Student: How can an antibody grip a patch made largely of greasy side chains and glycine-rich loops, with few charges to pair with? The target is an ester cyclase from Chloroflexota, and the binder is an antibody Fv.

Target: MPTDRTESIIHRLFVEAFNQGNLAVVDELLSPDHLAHNALGGAPHGPAGLKWLIAMFRTAFPDLHCTVDDEISVADQFAAHWTMRGTHKGFFMGNAPTGRWVDVQAMIFGRIANGQIVEDWTLIDQIGILQQLGIVPPSRN

Starting binder: VH: EVQLEESGGGLVTPGGSLRLSCAASGYISDDDSMSWVRQTPEKRLEWVAFILLSVNLTSYPDTVKGRFTISRDDAKNTLYLQMSSLQSEDTAMYYCTRGGGDRVLYWGRGTTLTVSS VL: QAVVTQESALTTSPGETVTLTCRSSTGLGGLFQILNWVQEKPDHLFTGLIGATSKRVAGVPVRFSGSLIGGKAALTITGAQTEDEAIYFCALLRGMKWVFGGGTKLTVL

Structure prediction before any mutation:
Amino acid sequence: MPTDRTESIIHRLFVEAFNQGNLAVVDELLSPDHLAHNALGGAPHGPAGLKWLIAMFRTAFPDLHCTVDDEISVADQFAAHWTMRGTHKGFFMGNAPTGRWVDVQAMIFGRIANGQIVEDWTLIDQIGILQQLGIVPPSRN
Amino acid sequence: EVQLEESGGGLVTPGGSLRLSCAASGYISDDDSMSWVRQTPEKRLEWVAFILLSVNLTSYPDTVKGRFTISRDDAKNTLYLQMSSLQSEDTAMYYCTRGGGDRVLYWGRGTTLTVSS
Amino acid sequence: QAVVTQESALTTSPGETVTLTCRSSTGLGGLFQILNWVQEKPDHLFTGLIGATSKRVAGVPVRFSGSLIGGKAALTITGAQTEDEAIYFCALLRGMKWVFGGGTKLTVL
Repeated sequence: MPTDRTESIIHRLFVEAFNQGNLAVVDELLSPDHLAHNALGGAPHGPAGLKWLIAMFRTAFPDLHCTVDDEISVADQFAAHWTMRGTHKGFFMGNAPTGRWVDVQAMIFGRIANGQIVEDWTLIDQIGILQQLGIVPPSRN
Repeated sequence: EVQLEESGGGLVTPGGSLRLSCAASGYISDDDSMSWVRQTPEKRLEWVAFILLSVNLTSYPDTVKGRFTISRDDAKNTLYLQMSSLQSEDTAMYYCTRGGGDRVLYWGRGTTLTVSS
Repeated sequence: QAVVTQESALTTSPGETVTLTCRSSTGLGGLFQILNWVQEKPDHLFTGLIGATSKRVAGVPVRFSGSLIGGKAALTITGAQTEDEAIYFCALLRGMKWVFGGGTKLTVL
């Protein structure tokens, strides 16, 4: 498994699909049988579900930019911490555009087989997004 | 605000094919989704096709996957449902629906498909 | 697969408040789930009433309201009118799939 961050599957996924909108790369990087264990909004498993999720985020945040902050890999497993940023200019989670900036963190843990992601557990700070958009009150910390 | 009008329904024998059309008036954003929904003779509503317009991403229930294809003619602002291998259980009133930025379903008037031998 | 469940029938009288409910086997209120209420009148006339759980469609009378209570979606008609006699469907969009409830026949006597 490559350890070069510029060539890693995760870096390619964020740069090419999330940041640049090249959803075809999802078919290259994900197994057709991929399992999304924490699928947002009931997104289907496999590449189609992730393509849908990316399209929804890019529609809501046309300037969406994700950066991989840290990544580790051991055997066939990987974990990454990334940051998602954008300006709310499209429909998101039942809300019309607010024009507000979001900057939230996310984590992924997953497994690779035959050069493709076969499963992952992904958590995005969804409450943080809603709080930054002014839709949900800030937490009390 | 957007008016939807379906056409192309009719009587078909089992195994036949038919294409439904949905003409949309007014603006359809690339952020919109569109769907075909049918109402069976038992008055149940069933979704049969979905398209996310911005990326042309489609979805179908297993009951019609491989037989039905949703598509769009951007130049004519028209949505299609190509149906093949039709069976009696496909008999229904077919509606074109649009999910806009407000996430409300906008409905057409429907067109009837009857599959009978 | 999500299963959406509604009362099969309800009866009310003009001027009364009536509440229709909708439950999903996958739960409601998820971040990428969109819930709608749709009215069917004769002859097969479907009209969207409520989108995104509580957002009234422009032109829909203010007596219609939507909410999420205890994991159920609710359509409340405050001061029902005779023209509100109709079938009301709950519709859930989840993961590029629409799932409809069986519909509630509302009778106004």

Tutor: Nonpolar surfaces call for matching shapes, while exposed backbone offers hydrogen bonds. Every structure and outcome we discuss is a computational estimate, not a measurement. Numbering runs sequentially along each chain, and the baseline is the best design so far.

Student: The first variant combines light-chain I34W, R94S, G95S and M96V. I34 touches target F91, R94 meets target G41 and G42, G95 shares a backbone hydrogen bond with target G41, and M96 lies against target P44 and W52. Is predicted binding lower or higher?

Tutor: Lower. W34 moves to target W52 and M93, S94 keeps only target G42, and V96 retains methionine's partners. S95 touches target A43 and W52 but loses the hydrogen bond, a plausible cost, though no mutation is isolated.

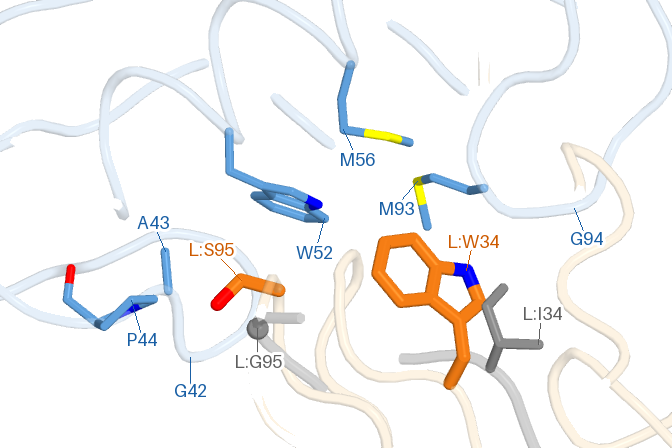
Light-chain G95S and I34W near target G42, A43, W52 and M93, with old side chains gray, new ones orange and target residues blue. Here and below, any dashes link polar atoms that lie close in one sampled model; a bond that most other predictions lack is treated as absent in the text.

Student: Take heavy-chain D31Y and L57W with light-chain L31Y and R94M. Heavy-chain D31 touches target T59, and L57 target K51 and W52; light-chain L31 meets target M93 and Q126, and R94 target G41 and G42. Does predicted affinity improve?

Tutor: No, it drops sharply, and the complex cannot be modelled reliably. The added aromatic rings may crowd the interface.

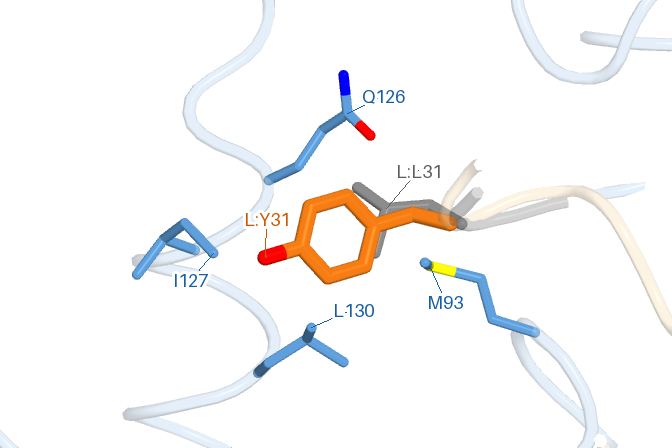
Light-chain L31Y with target M93, Q126, I127 and L130.

Student: What consequence does light-chain L31Y have alone, replacing that leucine against target M93 and Q126?

Tutor: Predicted binding becomes weaker. Tyrosine keeps target M93 and trades Q126 for L130. Its rigid ring probably fits less well than leucine.

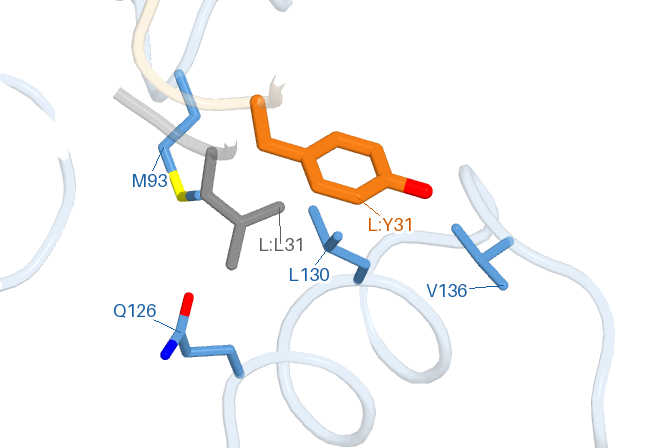
Light-chain L31Y with target M93, Q126, L130 and V136.

Student: Would light-chain L31V, at the same spot, leave predicted binding unaffected?

Tutor: Yes, essentially. Valine holds target M93 while losing Q126, suggesting that a compact nonpolar side chain suffices. The baseline keeps leucine.

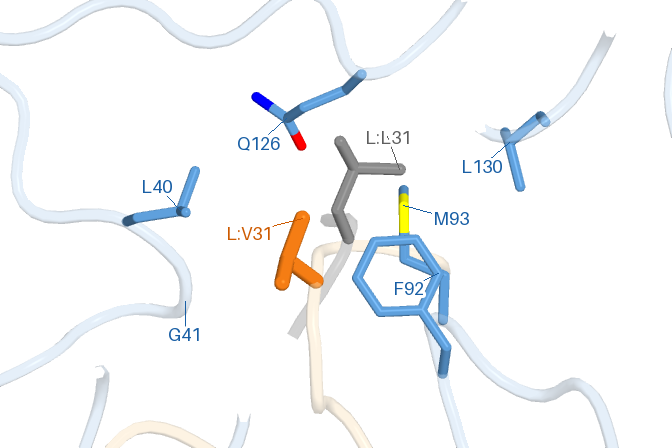
Light-chain L31V with target L40, F92, M93, Q126 and L130.

Student: Consider heavy-chain V55I, G101E and R103Q. V55 rests on target L23 and A55, G101 grazes target F91, and R103 lies against that same ring. Is computed binding lower or higher?

Tutor: Higher, so all three enter the baseline. I55 touches target L23 and K51, E101 settles against target F91, and Q103 meets target G94. Light-chain I34 also gains target M93. Isoleucine and glutamate may fill space their smaller predecessors leave open, but the credit cannot be divided.

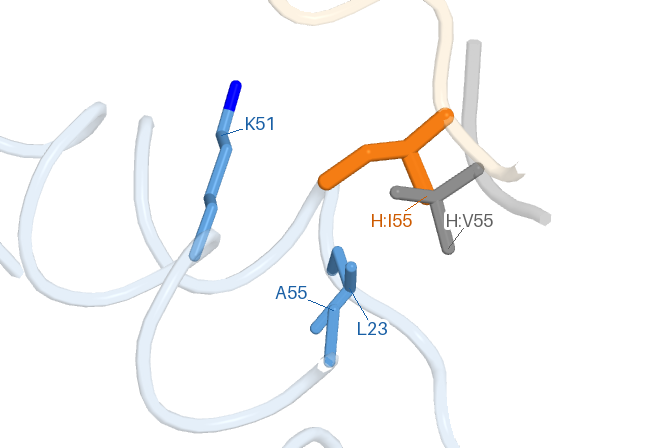
Heavy-chain V55I with target L23, K51 and A55.

Student: Does light-chain G95F, at the glycine whose backbone bonds to target G41, improve predicted affinity?

Tutor: No, it falls steeply, and no dependable binding arrangement emerges. Glycine probably permits a close approach or a backbone bend that phenylalanine cannot.

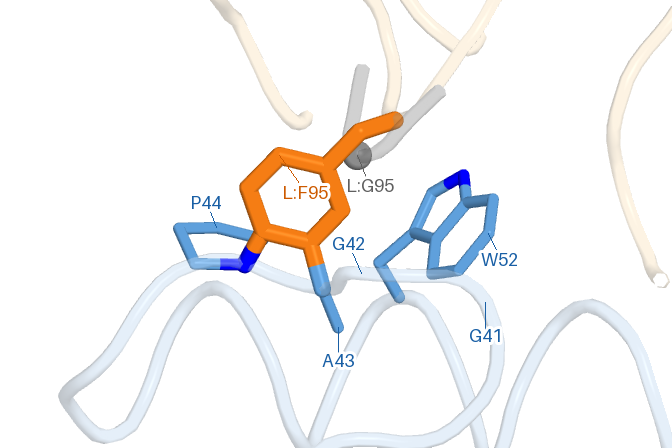
Light-chain G95F with target G41, G42, A43, P44 and W52.

Student: What follows from heavy-chain I55K and D102Y with light-chain G30D and F32V? I55 touches target L23 and K51, D102 brushes target F91 and G94, and G30 skims target M93. F32 nestles among target L40, W52, L53, M56, F57 and F92.

Tutor: Predicted binding becomes much weaker, and the placement is uncertain. Valine would likely leave that hydrophobic pocket underfilled, although the other mutations may contribute.

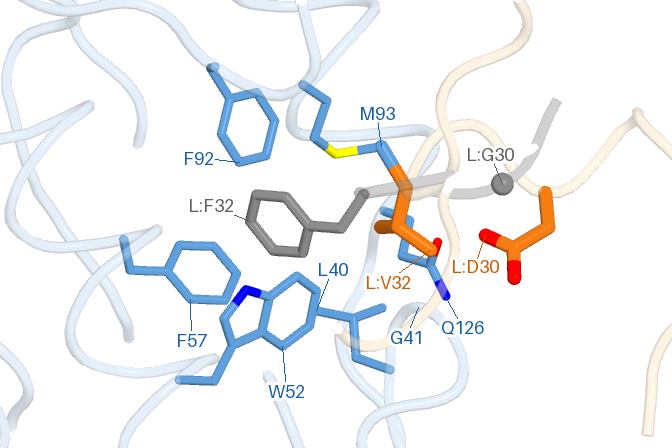
Light-chain F32V and G30D with target L40, W52, F57, F92 and M93.

Student: Light-chain K97, in CDR-L3, has no persistent target contact. Would K97R leave binding unaffected?

Tutor: No, predicted binding rises, and R97 joins the baseline. Arginine shows no persistent contact in this model either, so the contacts leave the gain unexplained.

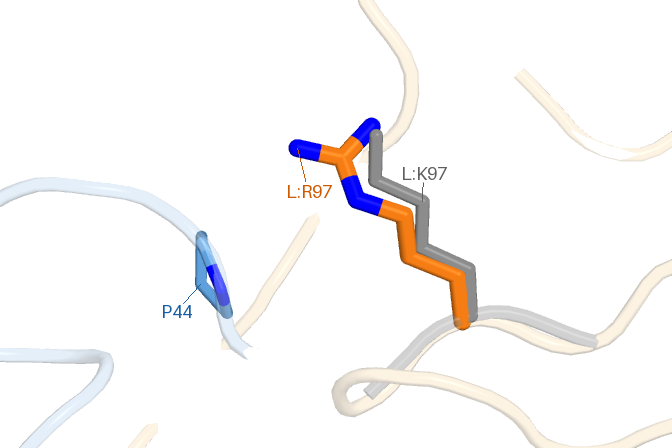
Light-chain K97R with target P44.

Student: Light-chain K55, in CDR-L2, now only brushes target G94 and N95. Is modelled binding lower or higher after K55N?

Tutor: Neither; it is essentially the same, and lysine stays. Asparagine hydrogen-bonds to the backbone of target G94, perhaps gaining little because it must give up bonds to water.

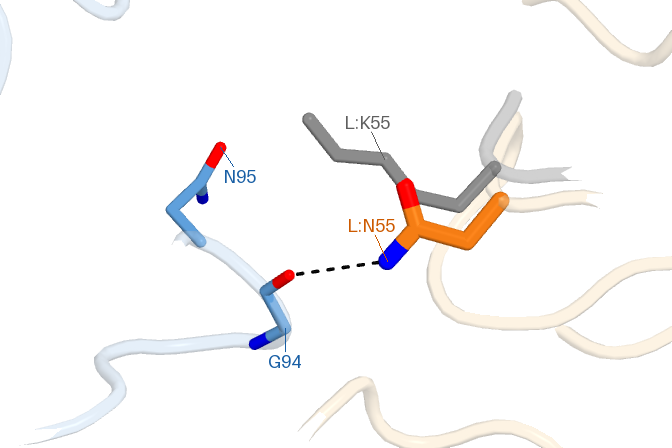
Light-chain K55N with target G94 and N95.

Student: Now combine heavy-chain L52R with light-chain L31M, F32V and G95D. L52 grazes target W52 and A55, while L31 touches target L40, F92, M93, Q126 and L130. F32 fills its pocket, and G95 bonds to target G41. Does predicted affinity improve?

Tutor: No, it drops greatly, leaving no trustworthy complex. Shrinking the pocket residue, replacing the glycine and bringing charges near nonpolar surface could each hurt.

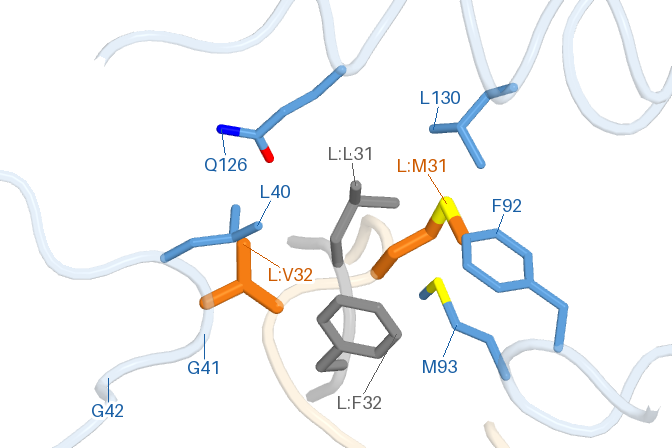
Light-chain F32V and L31M, laid onto the earlier design's pose, with target L40, G41, F92, M93 and L130.

Student: Heavy-chain D31, G99 and G100 have no lasting target contacts in the baseline, and light-chain R94 touches target G42. What consequence do heavy-chain D31K, G99H and G100S have together with light-chain R94Y?

Tutor: Predicted binding becomes stronger, and all four are carried forward. K31 reaches target T59, and Y94 covers target G41 and G42, while H99 and S100 stay without regular partners. Heavy-chain L52 gains target M56, heavy-chain D102 gains target F91, and light-chain Q33 gains target G41. A flat ring may suit the exposed glycine backbone, and replacing heavy-chain glycines may steady CDR-H3, but neither idea is tested separately.

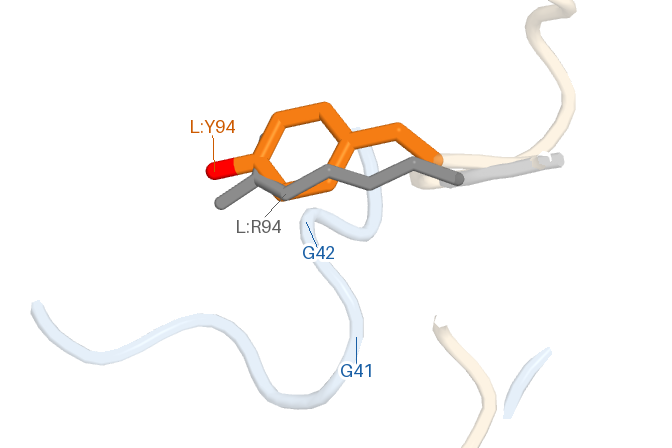
Light-chain R94Y with target G41 and G42.

Student: Would heavy-chain L57F with light-chain G30N, F32D and Y94M leave binding unaffected? L57 touches target A48, K51 and W52, G30 skims target M93, F32 occupies its pocket, and Y94 covers target G41 and G42.

Tutor: No, predicted binding plunges, with no reliable structure to inspect. Aspartate in a hydrophobic pocket is a natural suspect, since burying an unpaired charge is costly, but the mutations come together.

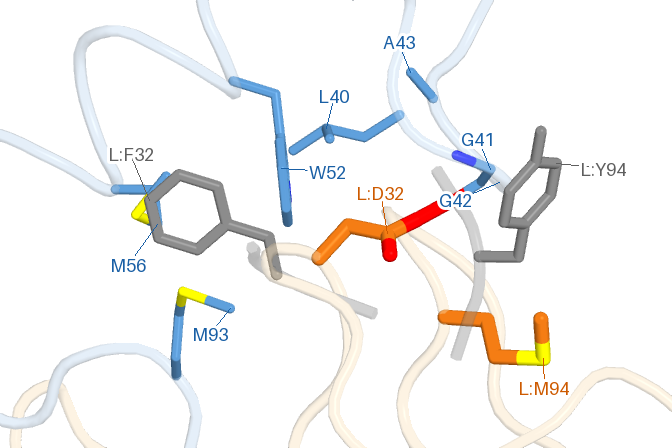
Light-chain F32D and Y94M with target L40, G41, G42, W52, M56 and M93.

Student: Is computed binding lower or higher after heavy-chain D102E with light-chain Y94I and G95E? D102 rests on target F91, Y94 on target G41 and G42, and G95 bonds to target G41.

Tutor: Far lower, and the binder's position is unresolved. Every variant replacing light-chain G95 fares worse, which makes its loss a likely contributor.

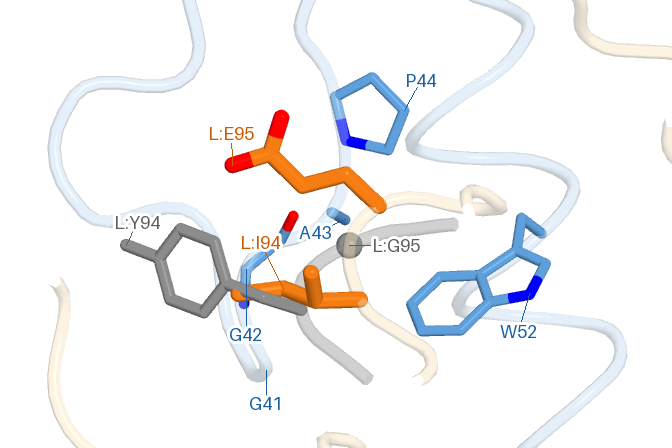
Light-chain G95E and Y94I with target G41, G42, A43, P44 and W52.

Student: Does heavy-chain I55K alone, where isoleucine touches target L23 and K51, improve predicted affinity?

Tutor: No, it drops. Lysine keeps target L23 but loses K51, and heavy-chain L57 loses target A48. Repulsion between the lysines, or poorer nonpolar packing, could explain it.

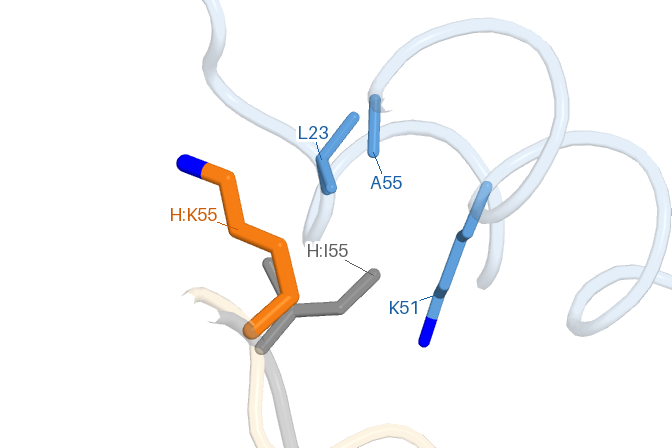
Heavy-chain I55K with target L23, K51 and A55.

Student: What about heavy-chain L52R and E101F with light-chain I34W and Y94M? L52 touches target M56, E101 target F91, I34 target M93, and Y94 target G41 and G42.

Tutor: Predicted binding becomes far weaker, and the model offers no credible arrangement. Larger side chains may crowd the site, and arginine may sit poorly beside methionine; the individual effects are unknown.

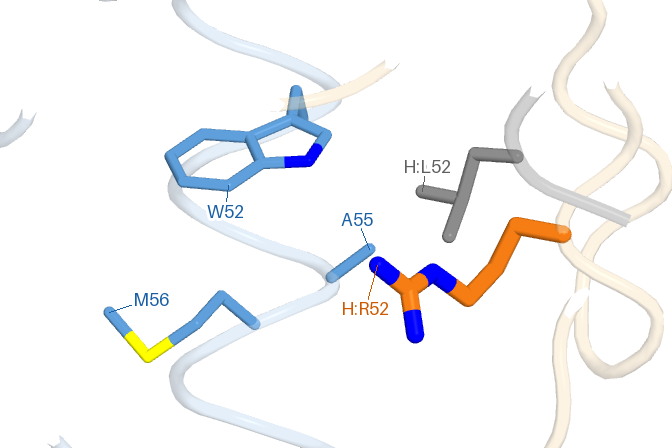
Heavy-chain L52R with target W52, A55 and M56.

Student: Which design is best overall?

Tutor: The baseline carrying heavy-chain D31K, V55I, G99H, G100S, G101E and R103Q with light-chain R94Y and K97R. Its predicted binding is far better than the start's, and its interface is modelled with confidence. Here light-chain R97 does hydrogen-bond to the backbone of target G42.

Final binder: VH: EVQLEESGGGLVTPGGSLRLSCAASGYISDKDSMSWVRQTPEKRLEWVAFILLSINLTSYPDTVKGRFTISRDDAKNTLYLQMSSLQSEDTAMYYCTRHSEDQVLYWGRGTTLTVSS VL: QAVVTQESALTTSPGETVTLTCRSSTGLGGLFQILNWVQEKPDHLFTGLIGATSKRVAGVPVRFSGSLIGGKAALTITGAQTEDEAIYFCALLYGMRWVFGGGTKLTVL

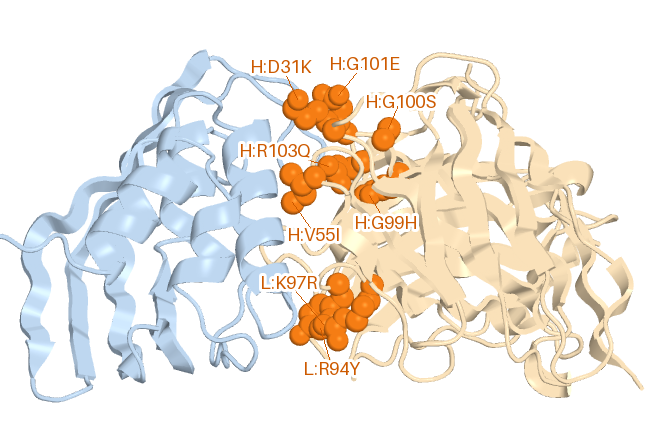
The whole final complex, with the target pale blue, the binder pale orange and side chains that differ from the start as orange spheres.

Student: So what does this target want from a binder?

Tutor: The predictions favor a nonpolar core beside a close backbone contact. Light-chain F32 fills the pocket around target W52, F57 and F92, though it is never mutated alone. Light-chain G95 bonds to target G41, flanked by Y94 over the glycine loop and M96 against target P44 and W52, with arginine preferred to lysine at light-chain 97. Light-chain 31 suits leucine or valine. Aliphatic side chains at heavy-chain 52, 55 and 57 cover the target's helical surface, while heavy-chain E101 and D102 lie against target F91.

The predictions argue against replacing light-chain G95, especially with something bulky, and against tyrosine at light-chain 31 or lysine at heavy-chain 55. With less certainty, they also disfavor shrinking or charging light-chain F32 and putting arginine at heavy-chain 52.